Side-chain preferences of a minibinder against a Fusarium ASCH domain-containing protein

The starting design was a 64-residue minibinder whose two helices and connecting loop lay against surface loops of an ASCH domain-containing protein from Fusarium. All structures and effects on binding described here were computed, not measured.

Target sequence: MAPSSNSAPARSSTDVLLAIKQQHLANIISREKNHEYRKYRLKDGVSRLWLYETGDGGGSSSITHIAIIPPNTRHEPGSVPTEPPGIGNEDFNAGRKESKYGYPILELYELMNPVTLDEMKTRWGMGGAPMGRQYVRSDLWEDRWGEREEERAEKVNKVF

Starting design: MLTNEEKKRIDRILMAESKRLMEEVLNAEGGESPEGQALHDDLYDIYYAAKNELDRILAEEAAQ

Here is the predicted structure of the unmutated complex.
């Protein structure tokens, strides 16, 4: 069987790369924001959001954090619990956000070695910042997350 | 002549249409299969190829 080119790199089915503005990420880190809101429904089984902090407002233009979400909870407006309160939750439930789905953030990890935009371009085959949602390449997943918990202790710090 | 205003308009349209198509691919039935993800990746690559080429052309024009 002849080896193919790298025209279709393997992707994780559980990990999605998303862009987020610096202020919203800061609010997740402080736990004032406890849900991520998007227009699209993440497929059941997606349980990790890789967060690319955009450069707007002085952000890092880097993948800096990985958020853990439930694999099956996809809140629609009206279904986000009123307790604990969180930024955006009331607006989402009232239908005032354009987002159609909400994802509870259960845990947050900080990458010990953020993936800069330059590294995304030179090493991970990306032309720029992520657009929409993209499944994370398996090789990037292994490099920055890893299958075993011992590996992760050398790659990420648990923020909460 | 492409002015900064025209470049901004082209960038806005290109980005909006690319994002719409990429979202449609992933939202379609089977869109998150390997085949759907490959099409999504192709659209992403096309967008950045076009954007980077436009940026290059405009930088060359400004240098003249």
């Amino acid at each position: 069987m002849a080896p193919s080119s790298n025209s279709a790199p393997a992707r994780s089915s559980t990990d999605v790369l998303l862009a987020i503005k610096q202020q919203h990420l800061a609010n997740i880190i402080s736990r004032e924001k406890n849900h991520e809101y998007r227009k699209y429904r993440l497929k059941d089984g997606v349980s990790r959001l890789w967060l690319y902090e955009t450069g707007d407002g002085g952000g890092s233009s880097s993948i800096t954090h990985i958020a853990i979400i439930p694999p099956n909870t996809r809140h629609e407006p009206g279904s986000v619990p009123t307790e604990p309160p969180g930024i955006g939750n009331e607006d989402f439930n009232a239908g005032r956000k354009e987002s159609k789905y909400g994802y509870p953030i259960l845990e947050l990890y900080e990458l010990m070695n953020p993936v800069t935009l330059d590294e995304m371009k030179t090493r991970w085959g990306m032309g720029g910042a992520p657009m929409g949602r993209q499944y994370v390449r398996s090789d990037l997943w292994e490099d920055r997350w890893g299958e075993r918990e011992e590996e992760r202790a050398e790659k990420v710090n648990k923020v909460f | 002549m492409l002015t900064n205003e025209e470049k901004k308009r082209i960038d806005r349209i290109l980005m909006a249409e690319s994002k719409r198509l990429m979202e449609e691919v992933l939202n379609a039935e089977g869109g998150e299969s390997p085949e759907g993800q490959a099409l999504h990746d192709d659209l992403y690559d096309i967008y950045y190829a076009a954007k980077n080429e436009l940026d290059r052309i405009l930088a060359e024009e400004a240098a003249q």

In the binder, K19 and M22 of the first helix and Y44, Y47 and Y48 of the second surrounded target M131, with Y44 and Y48 also hydrogen-bonding to the target backbone at G127 to A129. Binder L26, N27 and E32 engaged target R133, E32 and Q37 met target Y135, and D41 formed a salt bridge with target R11. Each mutant was made from, and compared with, the best design so far, termed the reference. All edits refer to the binder.

1. L26H + Y48F was expected to bind about as well as the starting design. The histidine stayed against target R133 and added a hydrogen bond to its backbone. The phenylalanine lost the bond to the target A129 backbone but still covered G127, G128 and M131. Either both changes mattered little or they offset each other.

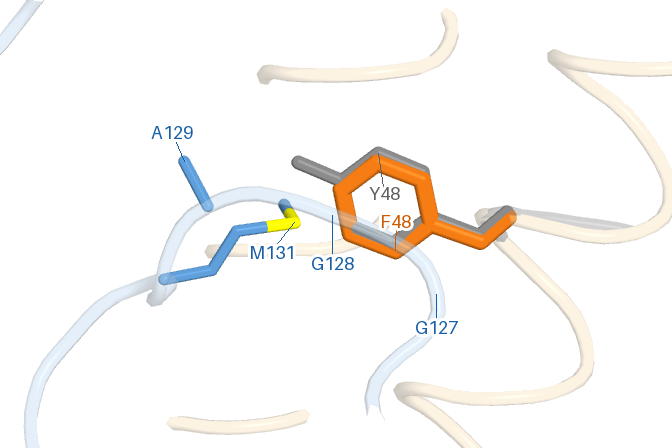
Y48F beside target G127, G128, A129 and M131, with the old side chain in gray, the new one in orange and target residues in blue. Here and below, any dashes link polar atoms that lie close in one sampled model; some don't hold up in repeat predictions, and the text doesn't count them.

2. K19Y also left predicted binding essentially unchanged. The tyrosine retained the lysine's contact with target M131 and extended to G132, but this wider reach from the first helix brought no evident benefit.

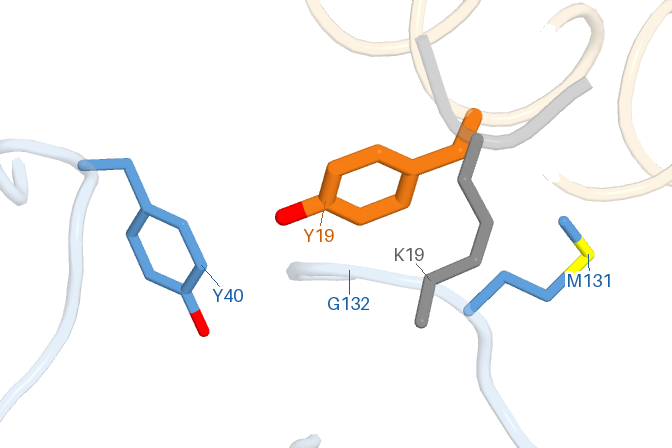
K19Y near target Y40, M131 and G132.

3. The Y44R + Y48R mutant was expected to be a weaker binder. It could not be placed reliably on the target, so its contacts were unknown. Flexible, positively charged side chains were plausibly poor substitutes for rings that had lain against target M131 and the neighboring loop.

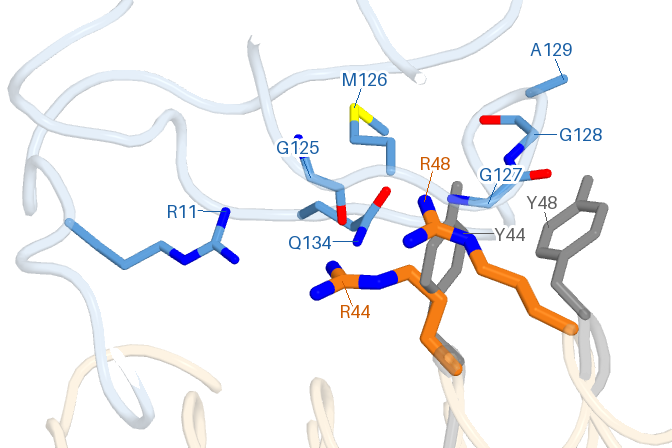
Y44R + Y48R laid onto the reference pose, with target R11, G125 to A129 and Q134.

4. A weaker binder was also predicted for D41P + Y48W, again without a dependable pose. Proline could not preserve the aspartate's salt bridge to target R11 and may have distorted the second helix, although its effect was not separated from that of the tryptophan.

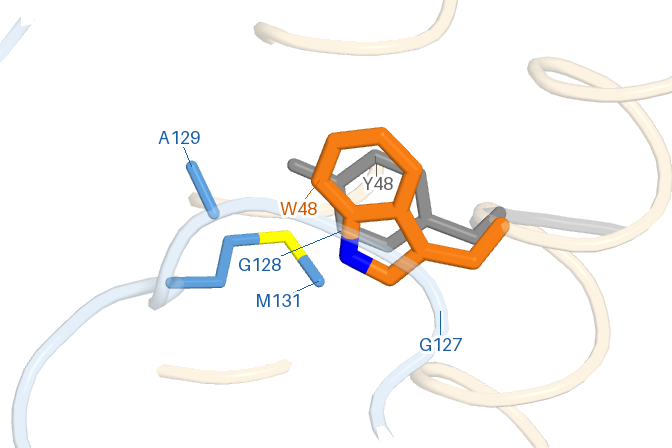
Y48W with target G127, G128, A129 and M131.

5. With E32T, expected binding stayed about the same. The threonine in the binder's loop still touched target Y135 but gave up the hydrogen bond to it and the salt bridge to target R133, while binder Y44 lost contact with target M131. The charge pair therefore appeared dispensable.

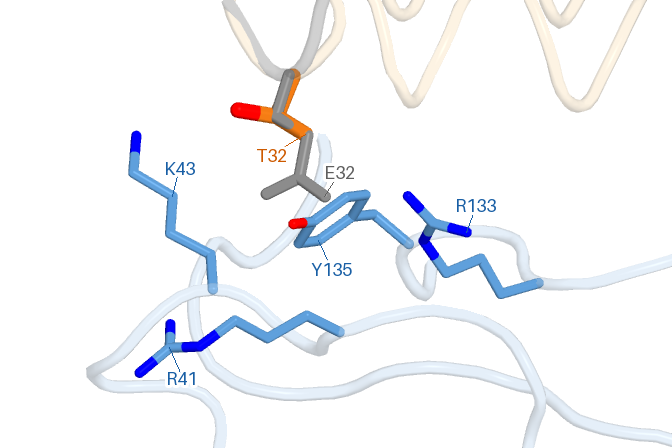
E32T among target R41, K43, R133 and Y135.

6. Y44H + Y48E was expected to yield a weaker binder. The modelled complex was too uncertain for new contacts to be assigned. A smaller polar ring and a carboxylate probably covered target M131 and the nearby glycines less well than the tyrosines had.

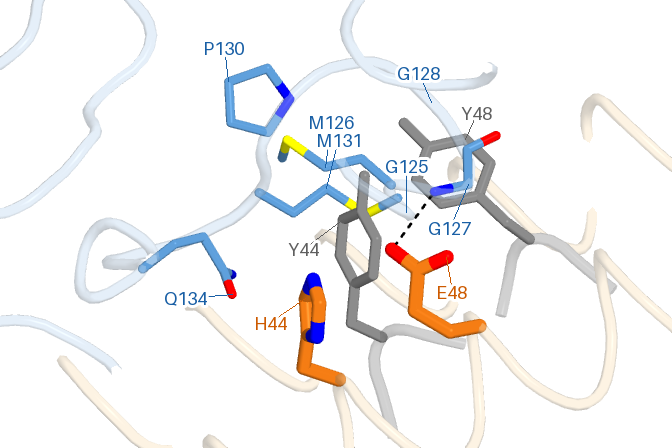
Y44H + Y48E beside target G125 to G128, P130, M131 and Q134.

7. The Y44F mutant was predicted to be neither stronger nor weaker. Hydrogen bonds to the target backbone at G127 and G128 disappeared, as did contact with M131, but the ring remained against target M126 and Q134 and now rested on G128, A129 and P130. This suggested that the ring mattered more than its hydroxyl.

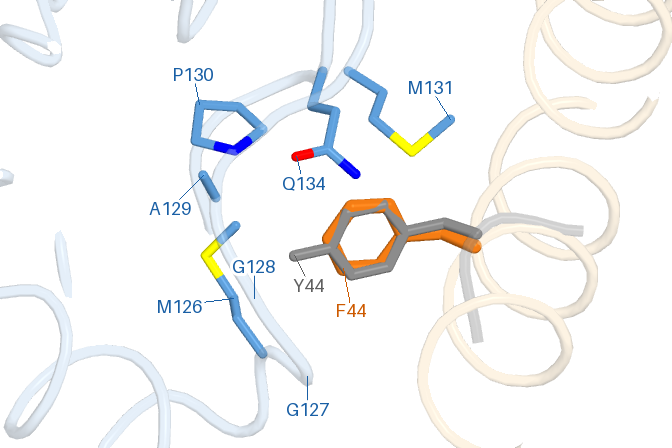
Y44F against target M126 to M131 and Q134.

8. Y48Q made no appreciable difference to expected binding. The glutamine no longer reached target M131, yet it lay along G127 and G128 and bonded to the backbone of G128 in place of A129. A neutral polar side chain of sufficient length could apparently stand in for this tyrosine.

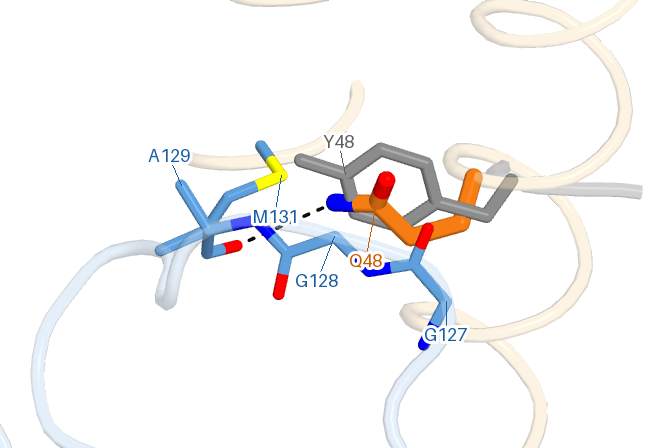
Y48Q alongside target G127, G128, A129 and M131.

9. The Q37I mutant was expected to be a much stronger binder and became the reference. Both glutamine and isoleucine leaned on target Y135 from the second helix, so the contacts alone did not explain the size of the gain. A nonpolar side chain may have suited the aromatic ring better, being cheaper to remove from water than an amide.

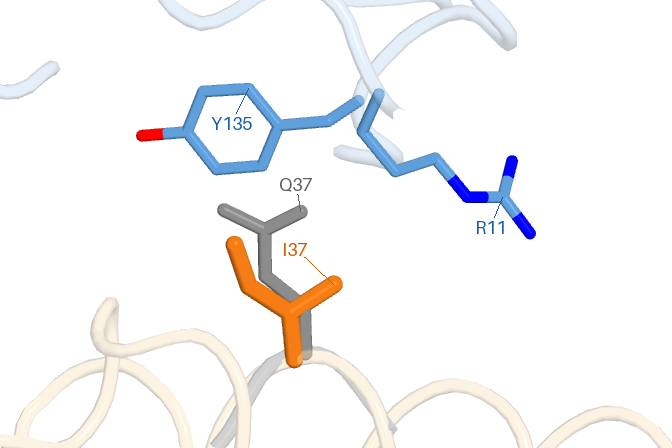
Q37I with target R11 and Y135.

10. Adding E32N + Y48W gave a design predicted to be a stronger binder, and both edits were carried forward. The asparagine exchanged the salt bridge with target R133 for a hydrogen bond, left target Y135 and bonded to the target R41 backbone. The tryptophan reproduced the tyrosine's contacts, including the bond to the target A129 backbone. Elsewhere, binder E23 paired with target K39 and binder L26 reached target Y40 and G132, while the links from binder N27, H40 and D41 to target R133, Q134 and R11, respectively, lapsed. Neither edit could be credited alone.

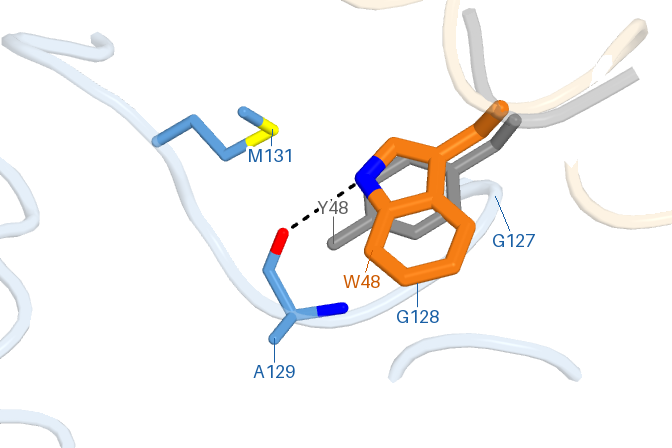
Y48W next to target G127, G128, A129 and M131.

11. G31P was expected to produce a much weaker binder. The backbone of this loop glycine had hydrogen-bonded to target R133, whereas the proline only grazed target K43 and Y135. Binder N32 also lost its bond to R133, and binder L26 and H40 parted from target G132. Proline's restricted backbone probably prevented the loop from adopting the shape these contacts required.

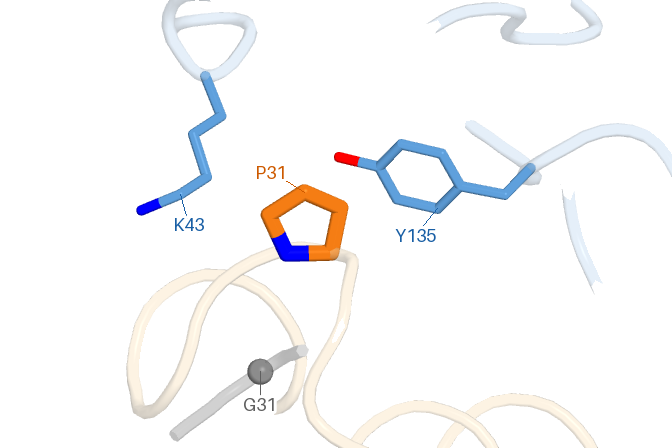
G31P near target K43 and Y135, with the old binder laid onto the new pose.

12. For L26E + W48T, the prediction was a weaker binder. The glutamate remained against target Y40 and G132 and traded packing against R133 for a bond to its backbone. The threonine touched target M126 and bonded to the G127 backbone, but abandoned G128, A129 and M131. Among other shifts, binder E23 lost its salt bridge and D41 regained one. Reduced coverage of the target loop or the new charge could have been responsible.

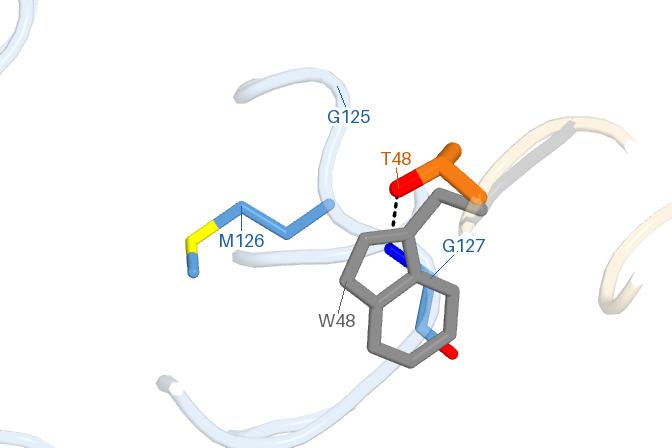
W48T beside target G125, M126 and G127, with the old binder superimposed on the new pose.

13. M22E + Y44N was expected to be a far weaker binder. The glutamate stayed on target M131 and bonded to the G132 backbone. The asparagine bonded to the M131 backbone but replaced none of the tyrosine's packing against target M126, P130, M131 and Q134, and binder W48 also drew away from M131. The new polar contacts seemingly failed to compensate for a less hydrophobic enclosure of that methionine.

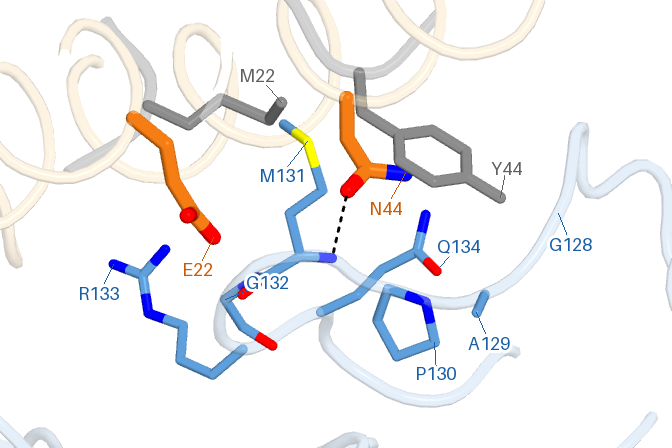
M22E + Y44N around target G128 to Q134.

14. L26E alone was predicted to bind much like the reference. Of the leucine's partners it kept only target Y40, and binder H40 lost target G132 and R133, while binder N32 bonded to target Y135 and D41 paired with target R11. This tolerance implicated W48T, alone or in combination, in the decline of mutant 12.

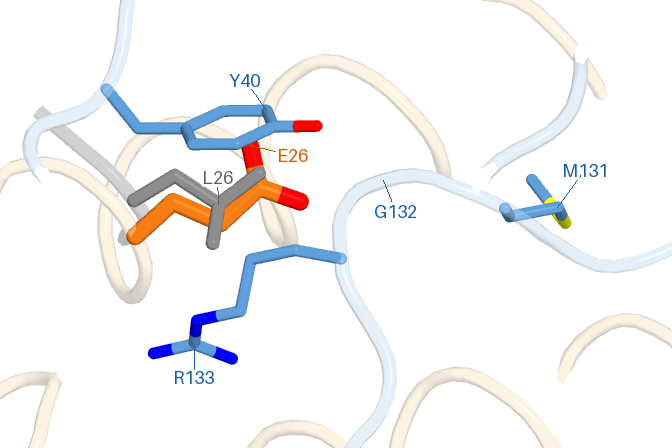
L26E with target Y40, M131, G132 and R133.

15. The M15I + N27M mutant was expected to be a stronger binder and replaced the reference. Position 15 made no persistent target contact before or after. At position 27, the asparagine had only brushed target K39 and Y40, whereas the methionine settled against K39, perhaps along its aliphatic stem. Binder E23 lost its salt bridge to that lysine, and binder H40 released target R133. The new packing was a plausible cause, but an indirect contribution from I15 could not be excluded.

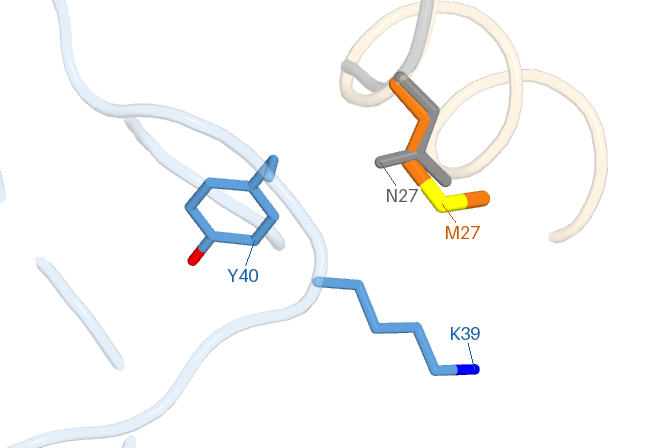
N27M beside target K39 and Y40.

16. M22I left expected binding at the level of the reference. Isoleucine preserved the nonpolar contact with target M131, and new hydrogen bonds from binder H40 to target M131 and R133 brought no apparent advantage.

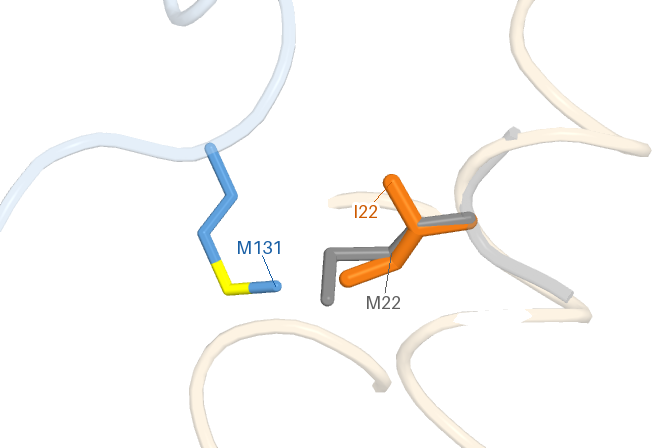
M22I next to target M131.

17. A weaker binder was expected from Y44V + N52T. The valine touched only target Q134, forfeiting the tyrosine's packing against P130 and M131 and its bonds to the G128 and A129 backbone. The threonine lost the asparagine's bond to the target G127 backbone. Both edits thinned contact with the same loop, so either might have contributed.

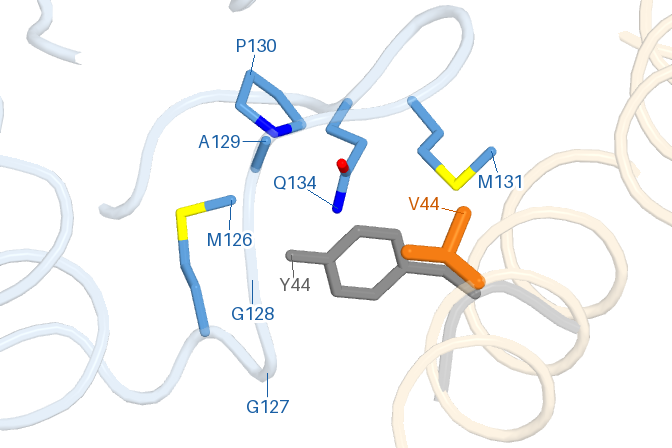
Y44V with target M126 to M131 and Q134.

18. K7I + G30N had no clear effect on predicted binding. This was consistent with their locations, in the first helix and the loop, where neither the old nor the new residues held a lasting contact with the target.

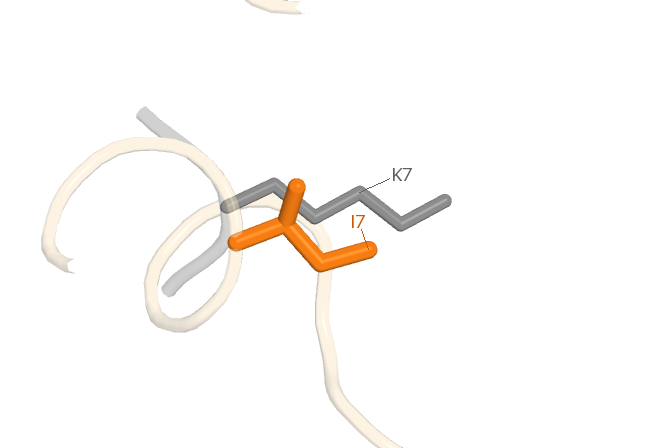
K7I, with no target residue close enough to be drawn.

19. The M22Y + N32H mutant was expected to be a much weaker binder. The tyrosine remained on target M131 and bonded to the backbone of M131 and R133. The histidine kept the bond to the target R41 backbone and gained L42 and Y135, but lost the hydrogen bond to R133, and binder L26 left target G132. The contacts did not readily explain so large a decline, although the bulkier rings may have strained the fit.

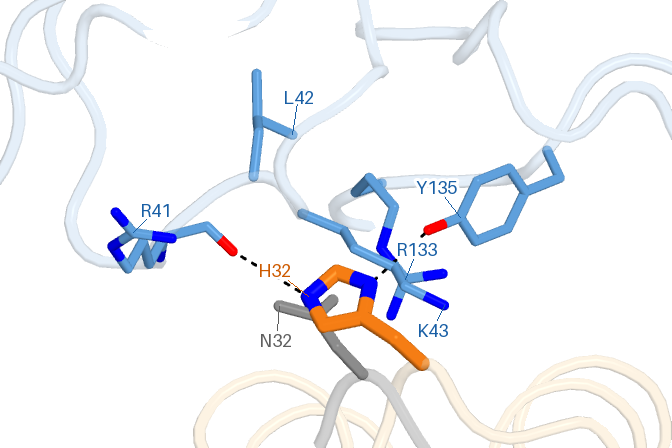
N32H among target R41, L42, K43, R133 and Y135.

The best design overall was mutant 15, which carried M15I + N27M + E32N + Q37I + Y48W and was expected to be a much stronger binder than the starting design. Its interface was predicted with confidence.

Final design: MLTNEEKKRIDRILIAESKRLMEEVLMAEGGNSPEGIALHDDLYDIYWAAKNELDRILAEEAAQ

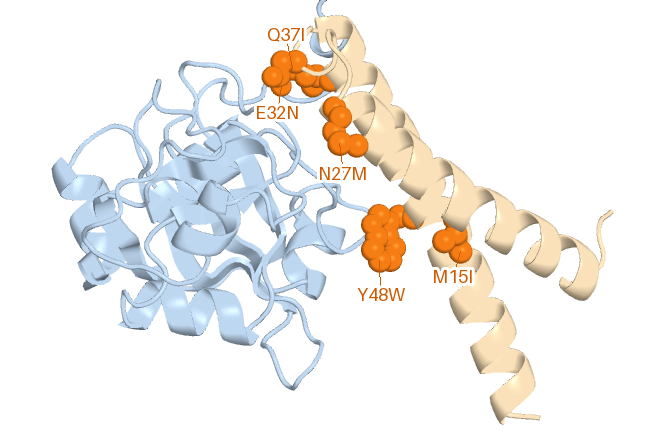
The final complex, with the target in pale blue, the binder in pale orange and side chains that differ from the start as orange spheres.

The predictions favored a binder that enclosed target M131 with K19, M22, Y44, Y47 and W48, while Y44, W48 and N52 hydrogen-bonded to the target backbone at G127 to A129. Binder position 44 was best served by tyrosine or phenylalanine, and position 22 by methionine or isoleucine. Position 48 accepted aromatic residues or glutamine. The clearest single preference was for nonpolar isoleucine at 37 against target Y135. Methionine at 27 against target K39 and asparagine at 32 between target R41 and R133 were also favored, each as part of a paired edit, while positions 19 and 26 tolerated the substitutions tried.

The predictions argued most directly against proline in place of binder G31, whose backbone engaged target R133. They also disfavored combinations that put small, polar or charged residues at binder position 44, glutamate or tyrosine at 22, histidine at 32, proline at 41, or threonine or a charge at 48. Additional hydrogen bonds and salt bridges were not in themselves a reliable guide to stronger predicted binding.